The target is an ImmA/IrrE family metallo-endopeptidase from Paenibacillus.

Target sequence: MLSLYKCTPFEQWIEQICCSYRITRPEHLTIEYVSSRMNIWVYYQPFQSSHIDRGLGMYSINIDSRLSSEQQWEDFLHELCHVLRHSGNQFLMPESFLEWQEQDANSFVPYAAIPFFMLKRMELPPHQNDLIDLLTATFKVTRKLAKKRVEQIQRRILQGILDEEWRKQVAVMDHG

Starting minibinder sequence: SSRSRFSDSDSSDANDEIDFLLNLLDDQEERLEEQEERADDGGDGDDSSAVRRERLREIRRAKEILRRMRERFA

Computed backbone of the complex, before any changes:
Amino acid sequence: MLSLYKCTPFEQWIEQICCSYRITRPEHLTIEYVSSRMNIWVYYQPFQSSHIDRGLGMYSINIDSRLSSEQQWEDFLHELCHVLRHSGNQFLMPESFLEWQEQDANSFVPYAAIPFFMLKRMELPPHQNDLIDLLTATFKVTRKLAKKRVEQIQRRILQGILDEEWRKQVAVMDHG
Amino acid sequence: SSRSRFSDSDSSDANDEIDFLLNLLDDQEERLEEQEERADDGGDGDDSSAVRRERLREIRRAKEILRRMRERFA
Repeated sequence: MLSLYKCTPFEQWIEQICCSYRITRPEHLTIEYVSSRMNIWVYYQPFQSSHIDRGLGMYSINIDSRLSSEQQWEDFLHELCHVLRHSGNQFLMPESFLEWQEQDANSFVPYAAIPFFMLKRMELPPHQNDLIDLLTATFKVTRKLAKKRVEQIQRRILQGILDEEWRKQVAVMDHG
Repeated sequence: SSRSRFSDSDSSDANDEIDFLLNLLDDQEERLEEQEERADDGGDGDDSSAVRRERLREIRRAKEILRRMRERFA
């Protein structure tokens, strides 16, 4: 189904991480399973979600207890991105680098919540509302995140189509 | 007639993916056009209208590209 989808290096890395922790099916995409597999301590408190470096390669994530389960999962993934990809004391960093880290985490969440390597095994309906419904039900995410992922899917397929057309044009020019 | 695994499978899968994407873009275009009609009646802010019109242009260009690609894979 998604043969023209241009998989990003980010998504390849997500697949590698997931597989190394035996996170291979949508049912595995829960705070409880993922945090257990990655040995990350999770606490629920009534304030904004965050991550804490406890030292010696140990991390904890606080999840805002006031949020819905879908929003808590998305917050967990946002903080998980920082745990996996962003080390260092944020108070010592320039503002532009912190903004990059937050943009990176925001990009991570849709890809990690609805990973391509799981999507490619699914039969996807060609109508937007049905597709959003399927993604929210299967991956237990908010509709807002599912809508964002649908837009990503569209861009990745379009990019693959354009790359294939470019490749054909280059091949013709080489013989011309 | 000669057939290869890649030729048959790739052509069919490619057209299916183009049709999949065209259907999604049709839905999005229809939604944005409906919002544009309501904005003309209700008077949206210029920034909101500008973003919506830019998105419509992007969708329409993407659909044009996809239709041309579909003809080549036919």

All structures here are predicted, and every binding outcome is computed from them rather than measured.

## Round 1: D27E

Our model suggests that D27E hinders recognition of the target. The change lengthens an acidic side chain on the binder's first helix. Neither version settles into a reliable pose, so contacts cannot explain the difference. The starting design remains the reference, the best design so far.

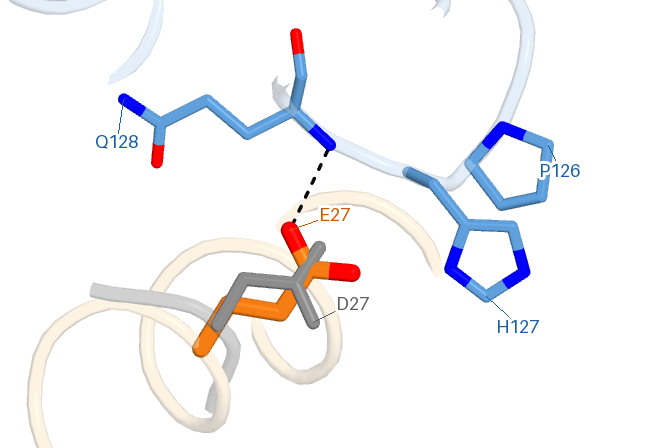
D27E near target P126, H127 and Q128, with the old side chain gray, the new one orange and target residues blue. Each close-up shows one of several predicted models, with close polar atoms joined by dashes; some don't hold up in repeat predictions, and the text doesn't count them.

## Round 2: L21A

With L21A in place, predicted binding rises. The binder now takes up a defined pose, with A21 on the first helix grazing target L4 and I157. A smaller side chain may help it settle, but there is no dependable earlier pose for comparison. This variant becomes the reference.

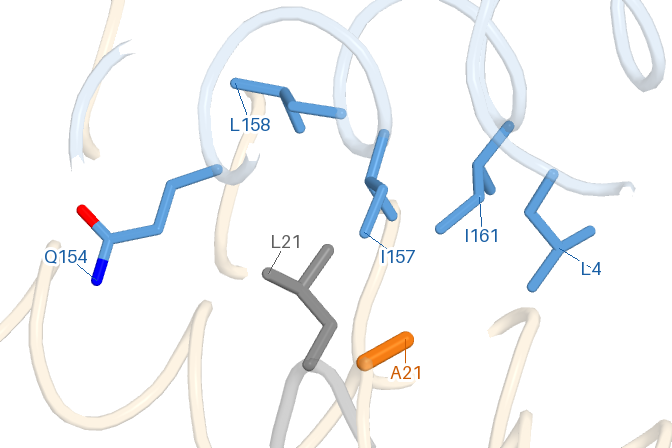
L21A beside target L4, Q154, I157, L158 and I161.

## Round 3: A14M and L25Y

Against the reference, the A14M and L25Y variant wins on predicted affinity. A14 had no steady partner, whereas the longer, nonpolar M14 reaches target L4. L25 lay against target L158, and Y25 rests on Q154 instead.

The pose shifts as well. Binder E17 gains a hydrogen bond to the backbone of target Y5 and contact with I157, and binder I18 meets I161. Binder L24 and Q28 give up interactions with target Q154, and E58 leaves L158. Added nonpolar packing may help, but neither change can be credited alone. Both are carried forward.

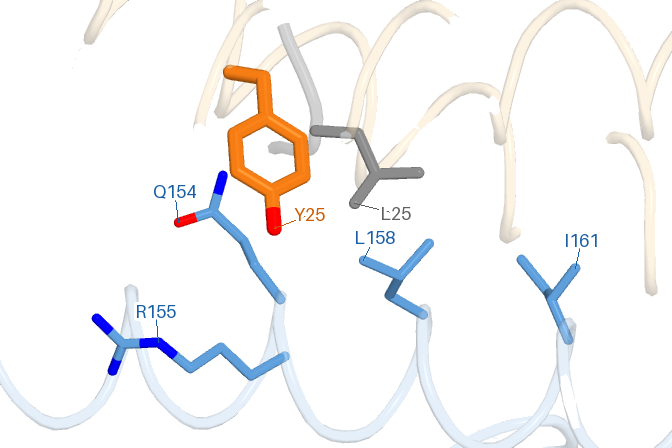
L25Y beside target Q154, R155, L158 and I161.

## Round 4: F20Y

Taken alone, the F20Y variant is predicted to bind far less tightly than the reference. Binder F20 nestles among target M1, L124, P125, P126 and I157, and with tyrosine there the model cannot place the binder reliably. The added hydroxyl may be hard to accommodate on this nonpolar patch in the current pose. F20 stays.

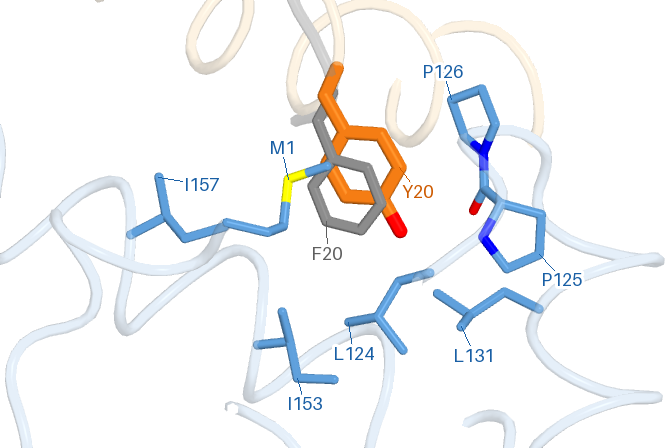
F20Y laid onto the earlier pose, with target M1, L124, P125, P126, L131, I153 and I157.

## Round 5: Q28F and R72K

Our model suggests that Q28F with R72K severely hinders recognition. In the reference, binder Q28 hydrogen-bonds to target Q128 and Q154, while R72, on the second helix, forms a salt bridge with target E165. The variant has no dependable pose. Lysine keeps the positive charge, but phenylalanine cannot replace the amide's hydrogen bonds, making Q28F the likelier cause. Neither change is kept.

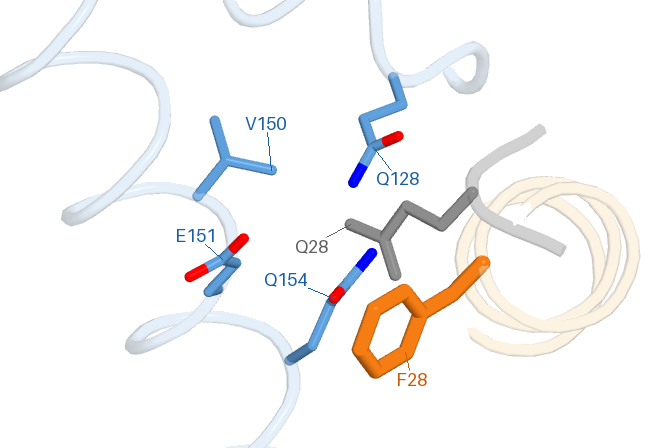
Q28F beside target Q128, V150, E151 and Q154.

## Round 6: N23T

With N23T in place, predicted binding stays about level. Binder N23 lies against the target loop at P126, and threonine touches H127 too. Binder D27 gains a hydrogen bond to H127 but loses packing with Q128, and binder L24 leaves H127. These exchanges seem to cancel, and the reference stands.

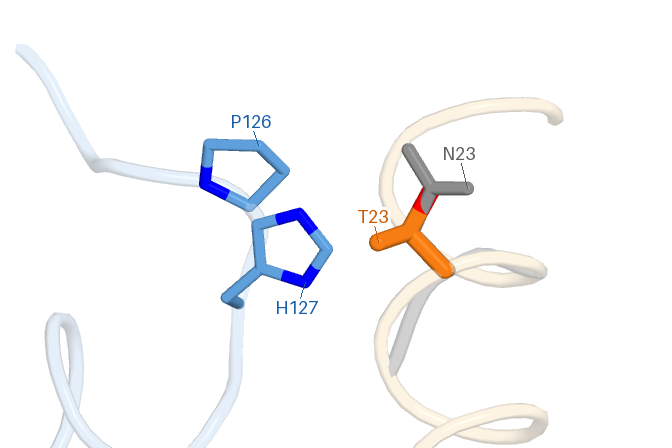
N23T beside target P126 and H127.

## Round 7: M69I

Against the reference, the M69I variant wins on predicted affinity. Both side chains extend from the second helix to target I161 and E165, and binder L66 now joins them at I161. Meanwhile, binder E17 loses its interactions with target Y5 and I157, and F20 leaves P125. The shorter, branched isoleucine may seat the second helix more snugly on this nonpolar surface. M69I is kept.

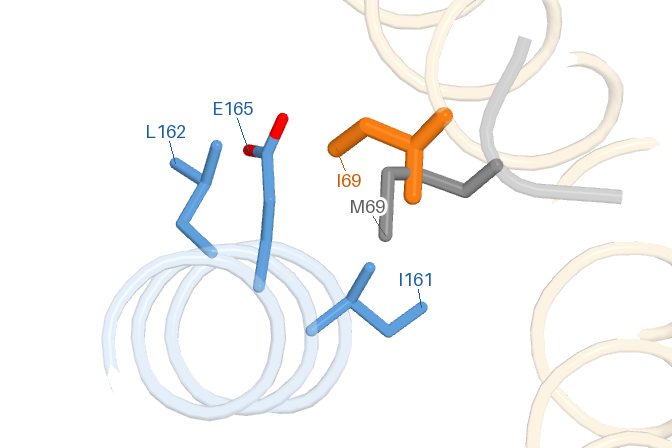
M69I beside target I161, L162 and E165.

## Round 8: D13E and R72K

The variant carrying D13E and R72K is expected to bind more tightly than the reference. Binder E13 only brushes target S3, as D13 did, and K72 preserves the salt bridge to target E165. The contacts do not explain the gain. Both changes are carried forward, and their success adds to the suspicion of Q28F in round 5.

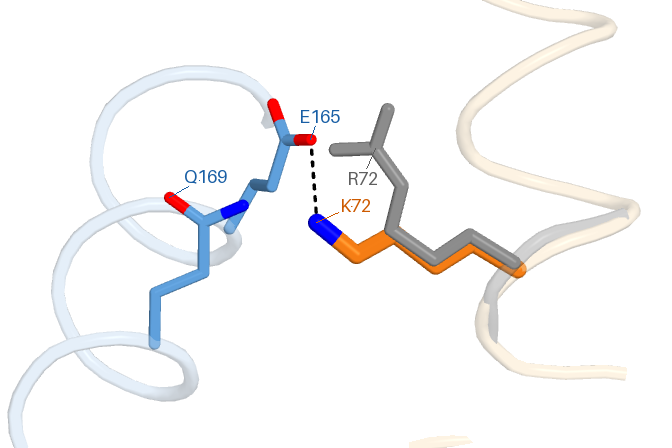
R72K beside target E165 and Q169.

## Round 9: S11N, A21L and E64R

Our model suggests that S11N, A21L and E64R together enhance recognition. Binder N11 hydrogen-bonds to target K168, as serine did, and position 64 has no steady partner before or after. A21 only skimmed target Q154 and I157, while leucine presses against both and reaches L158.

That fuller packing is a plausible source of the gain, though it is not isolated. Since removing this same leucine helped in round 2, its value probably depends on the surrounding residues and the pose. All three changes enter the reference.

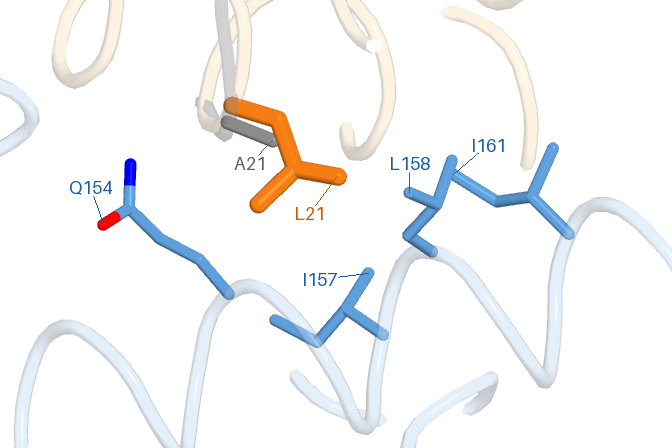
A21L beside target Q154, I157, L158 and I161.

## Round 10: E13I, E17A and N23T

With E13I, E17A and N23T in place, predicted binding falls steeply, and no reliable pose remains. In the reference, binder E13 hydrogen-bonds to target S3. Binder E17 lies along target M1 through L4, hydrogen-bonding to S3 and to the backbone of S3 and L4. Isoleucine and alanine side chains can make no such bonds.

N23T, next to target P126, was harmless earlier, so the loss of one or both glutamates probably releases the target's N-terminal segment. The reference is unchanged.

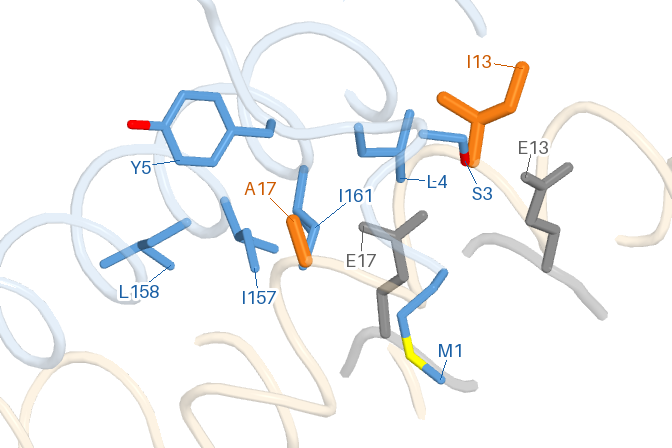
E17A and E13I laid onto the earlier pose, with target M1, S3, L4, Y5, I157, L158 and I161.

## Round 11: Q35E

Against the reference, the Q35E variant roughly ties on predicted affinity. Position 35 on the first helix makes no steady target contact as either amide or acid, which may be why the charge matters little. Elsewhere, binder R55 gains a hydrogen bond to target Q154, and E17 loses packing with S3. The change is set aside.

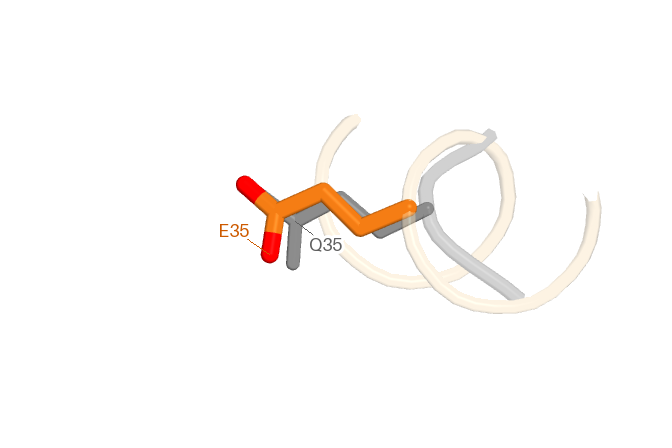
Q35E, with no target residue close enough to be drawn.

## Round 12: F20Y and R31E

The variant carrying F20Y and R31E is expected to bind about as tightly as the reference. Binder F20 contacts target L124, P126 and I157, whereas Y20 contacts M1 and P126 and hydrogen-bonds to the P125 backbone. Binder R31 only grazed target Q128, but E31 hydrogen-bonds to it and forms a salt bridge with K147.

Binder L24 gains Q128, while both it and N23 leave P126, perhaps offsetting the new polar bonds. Unlike in round 4, tyrosine is tolerated, possibly because its hydroxyl finds a partner in this background. Neither change is kept.

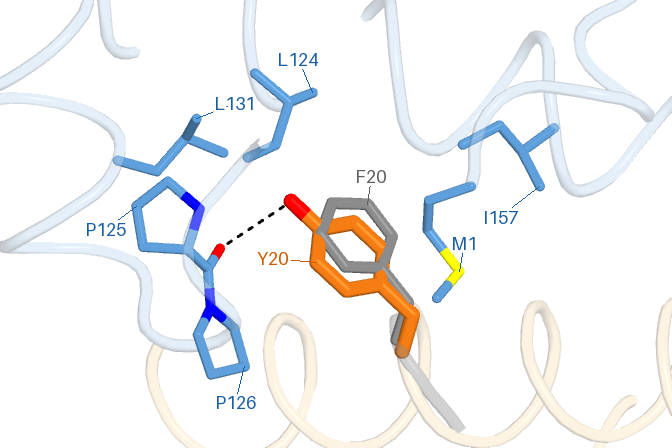
F20Y beside target M1, L124, P125, P126, L131 and I157.

## Round 13: F20Y and N23T

Our model suggests that F20Y with N23T hardly affects recognition. Binder Y20 keeps phenylalanine's partners, adds target M1 and P125, and again bonds to the P125 backbone. T23 touches target H127 as well as P126. Hydrogen bonds also appear from the binder's D10 backbone to target K168 and from R55 to Q154. Extra contacts need not mean better predicted binding, and the reference stands.

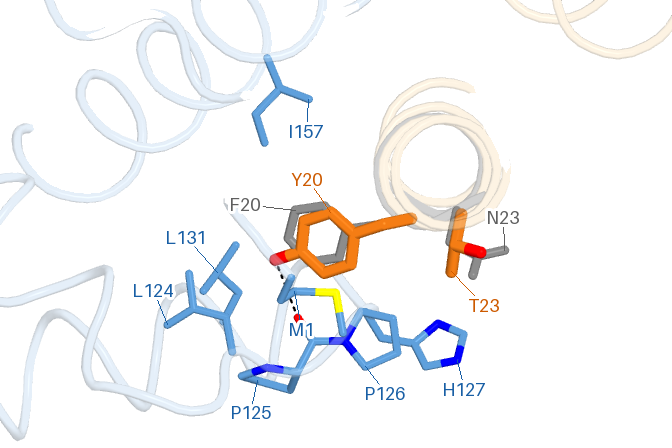
F20Y and N23T beside target M1, L124, P125, P126, H127, L131 and I157.

## Round 14: N23T

With only N23T in place, predicted binding stays about level. Threonine again adds target H127 to P126, while binder L24 reaches target Q128 and R55 bonds to Q154. The change is not kept, but its neutrality on this reference points more firmly to the glutamates in round 10.

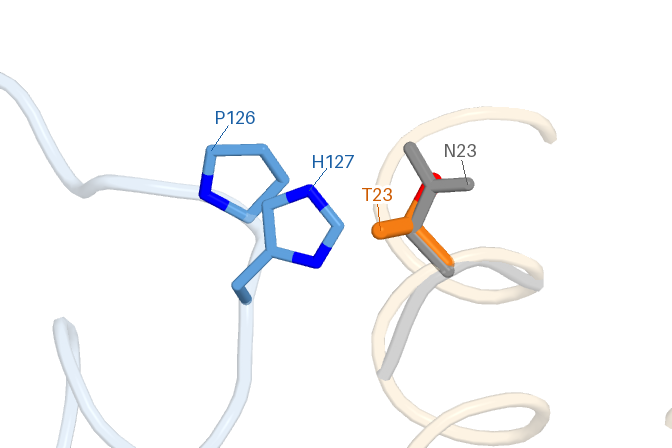
N23T beside target P126 and H127.

## Round 15: F20Y, R38E and G42N

Against the reference, the F20Y, R38E and G42N variant roughly ties on predicted affinity. Binder Y20 gains target M1, P125 and the backbone hydrogen bond, but loses I157. Binder N23 and L24 leave target P126, and R55 bonds to Q154. Positions 38 and 42 have no steady target contact in either form. The gains and losses appear to balance, and none of the changes is kept.

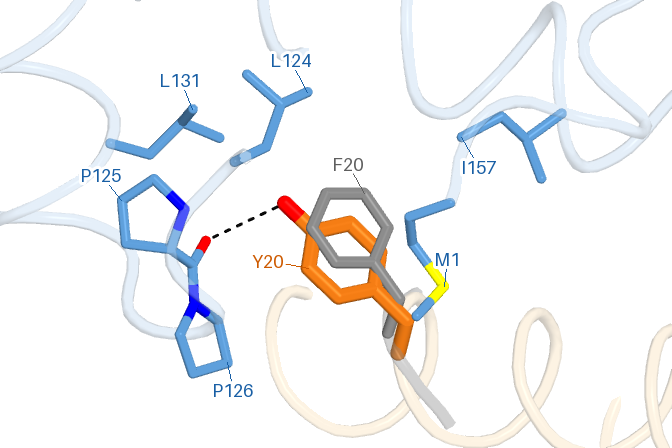
F20Y beside target M1, L124, P125, P126, L131 and I157.

## Round 16: K72R

Taken alone, the K72R variant is predicted to bind about as tightly as the reference. Arginine keeps the salt bridge to target E165, while binder E17 loses packing with target S3. Either positive side chain seems to serve, hinting that D13E mattered more in round 8, albeit in a different background. K72 stays.

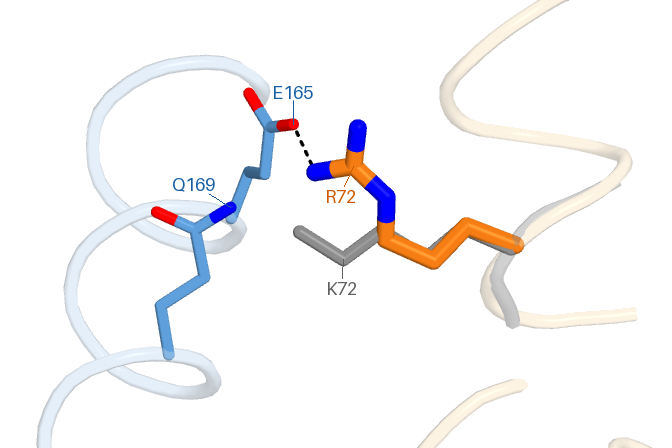
K72R beside target E165 and Q169.

## Round 17: N23T and E71A

Our model suggests that N23T with E71A leaves recognition about the same. The contacts shift as in round 14: binder T23 adds target H127, L24 meets Q128 and R55 bonds to Q154. Position 71 on the second helix has no steady partner as glutamate or alanine. Neither change is kept.

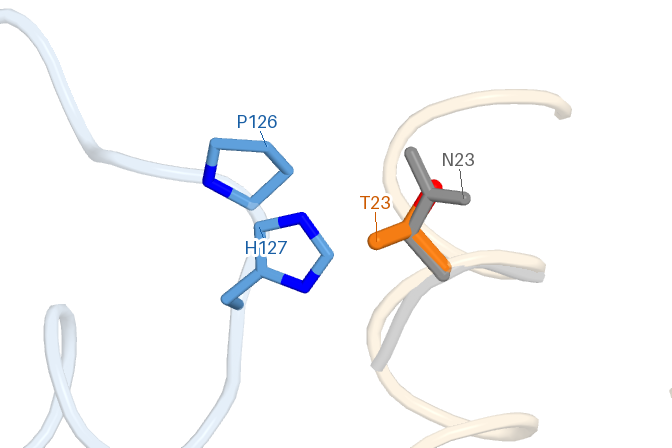
N23T beside target P126 and H127.

## What the predictions favor

The best design is the reference from round 9, carrying S11N, D13E, A14M, L25Y, E64R, M69I and R72K, with L21 restored. It has a confidently modelled interface and is predicted to bind far better than the start.

Final sequence: SSRSRFSDSDNSEMNDEIDFLLNLYDDQEERLEEQEERADDGGDGDDSSAVRRERLREIRRAKRILRRIREKFA

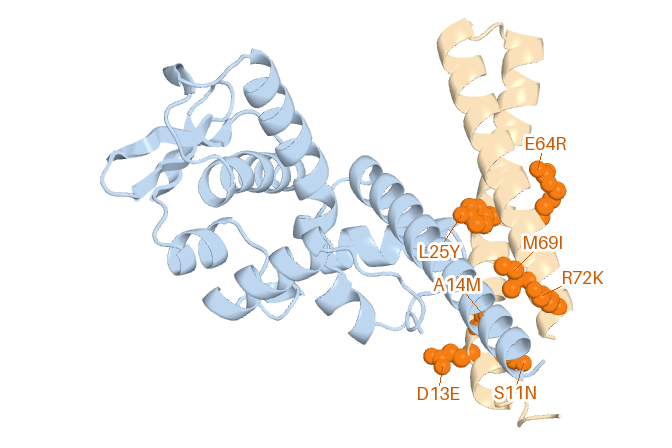
The final complex, with the target pale blue, the binder pale orange and side chains that differ from the start as orange spheres.

The predictions favor nonpolar side chains from both binder helices over target I157, L158 and I161: M14, I18 and L21 from the first, L66 and I69 from the second. Binder F20 and L24 cover the target loop around P126, and Y25 rests against target Q154.

Around this core, the models favor matched polar partners. Binder E13 and E17 hold the target's N-terminal segment, Q28 bridges target Q128 and Q154, and N11 bonds to K168. Positive side chains at binder 68 and 72 meet target E165, while binder R55 and E58 pair with target E151 and R155, respectively.

The predictions argue against stripping the carboxylates from binder 13 and 17 together, and probably against phenylalanine at 28. Tyrosine at 20 is neutral at best and disruptive in one background. Threonine at 23 and the changes tried at 35, 38, 42 and 71, which lack steady target contacts, bring no predicted gain.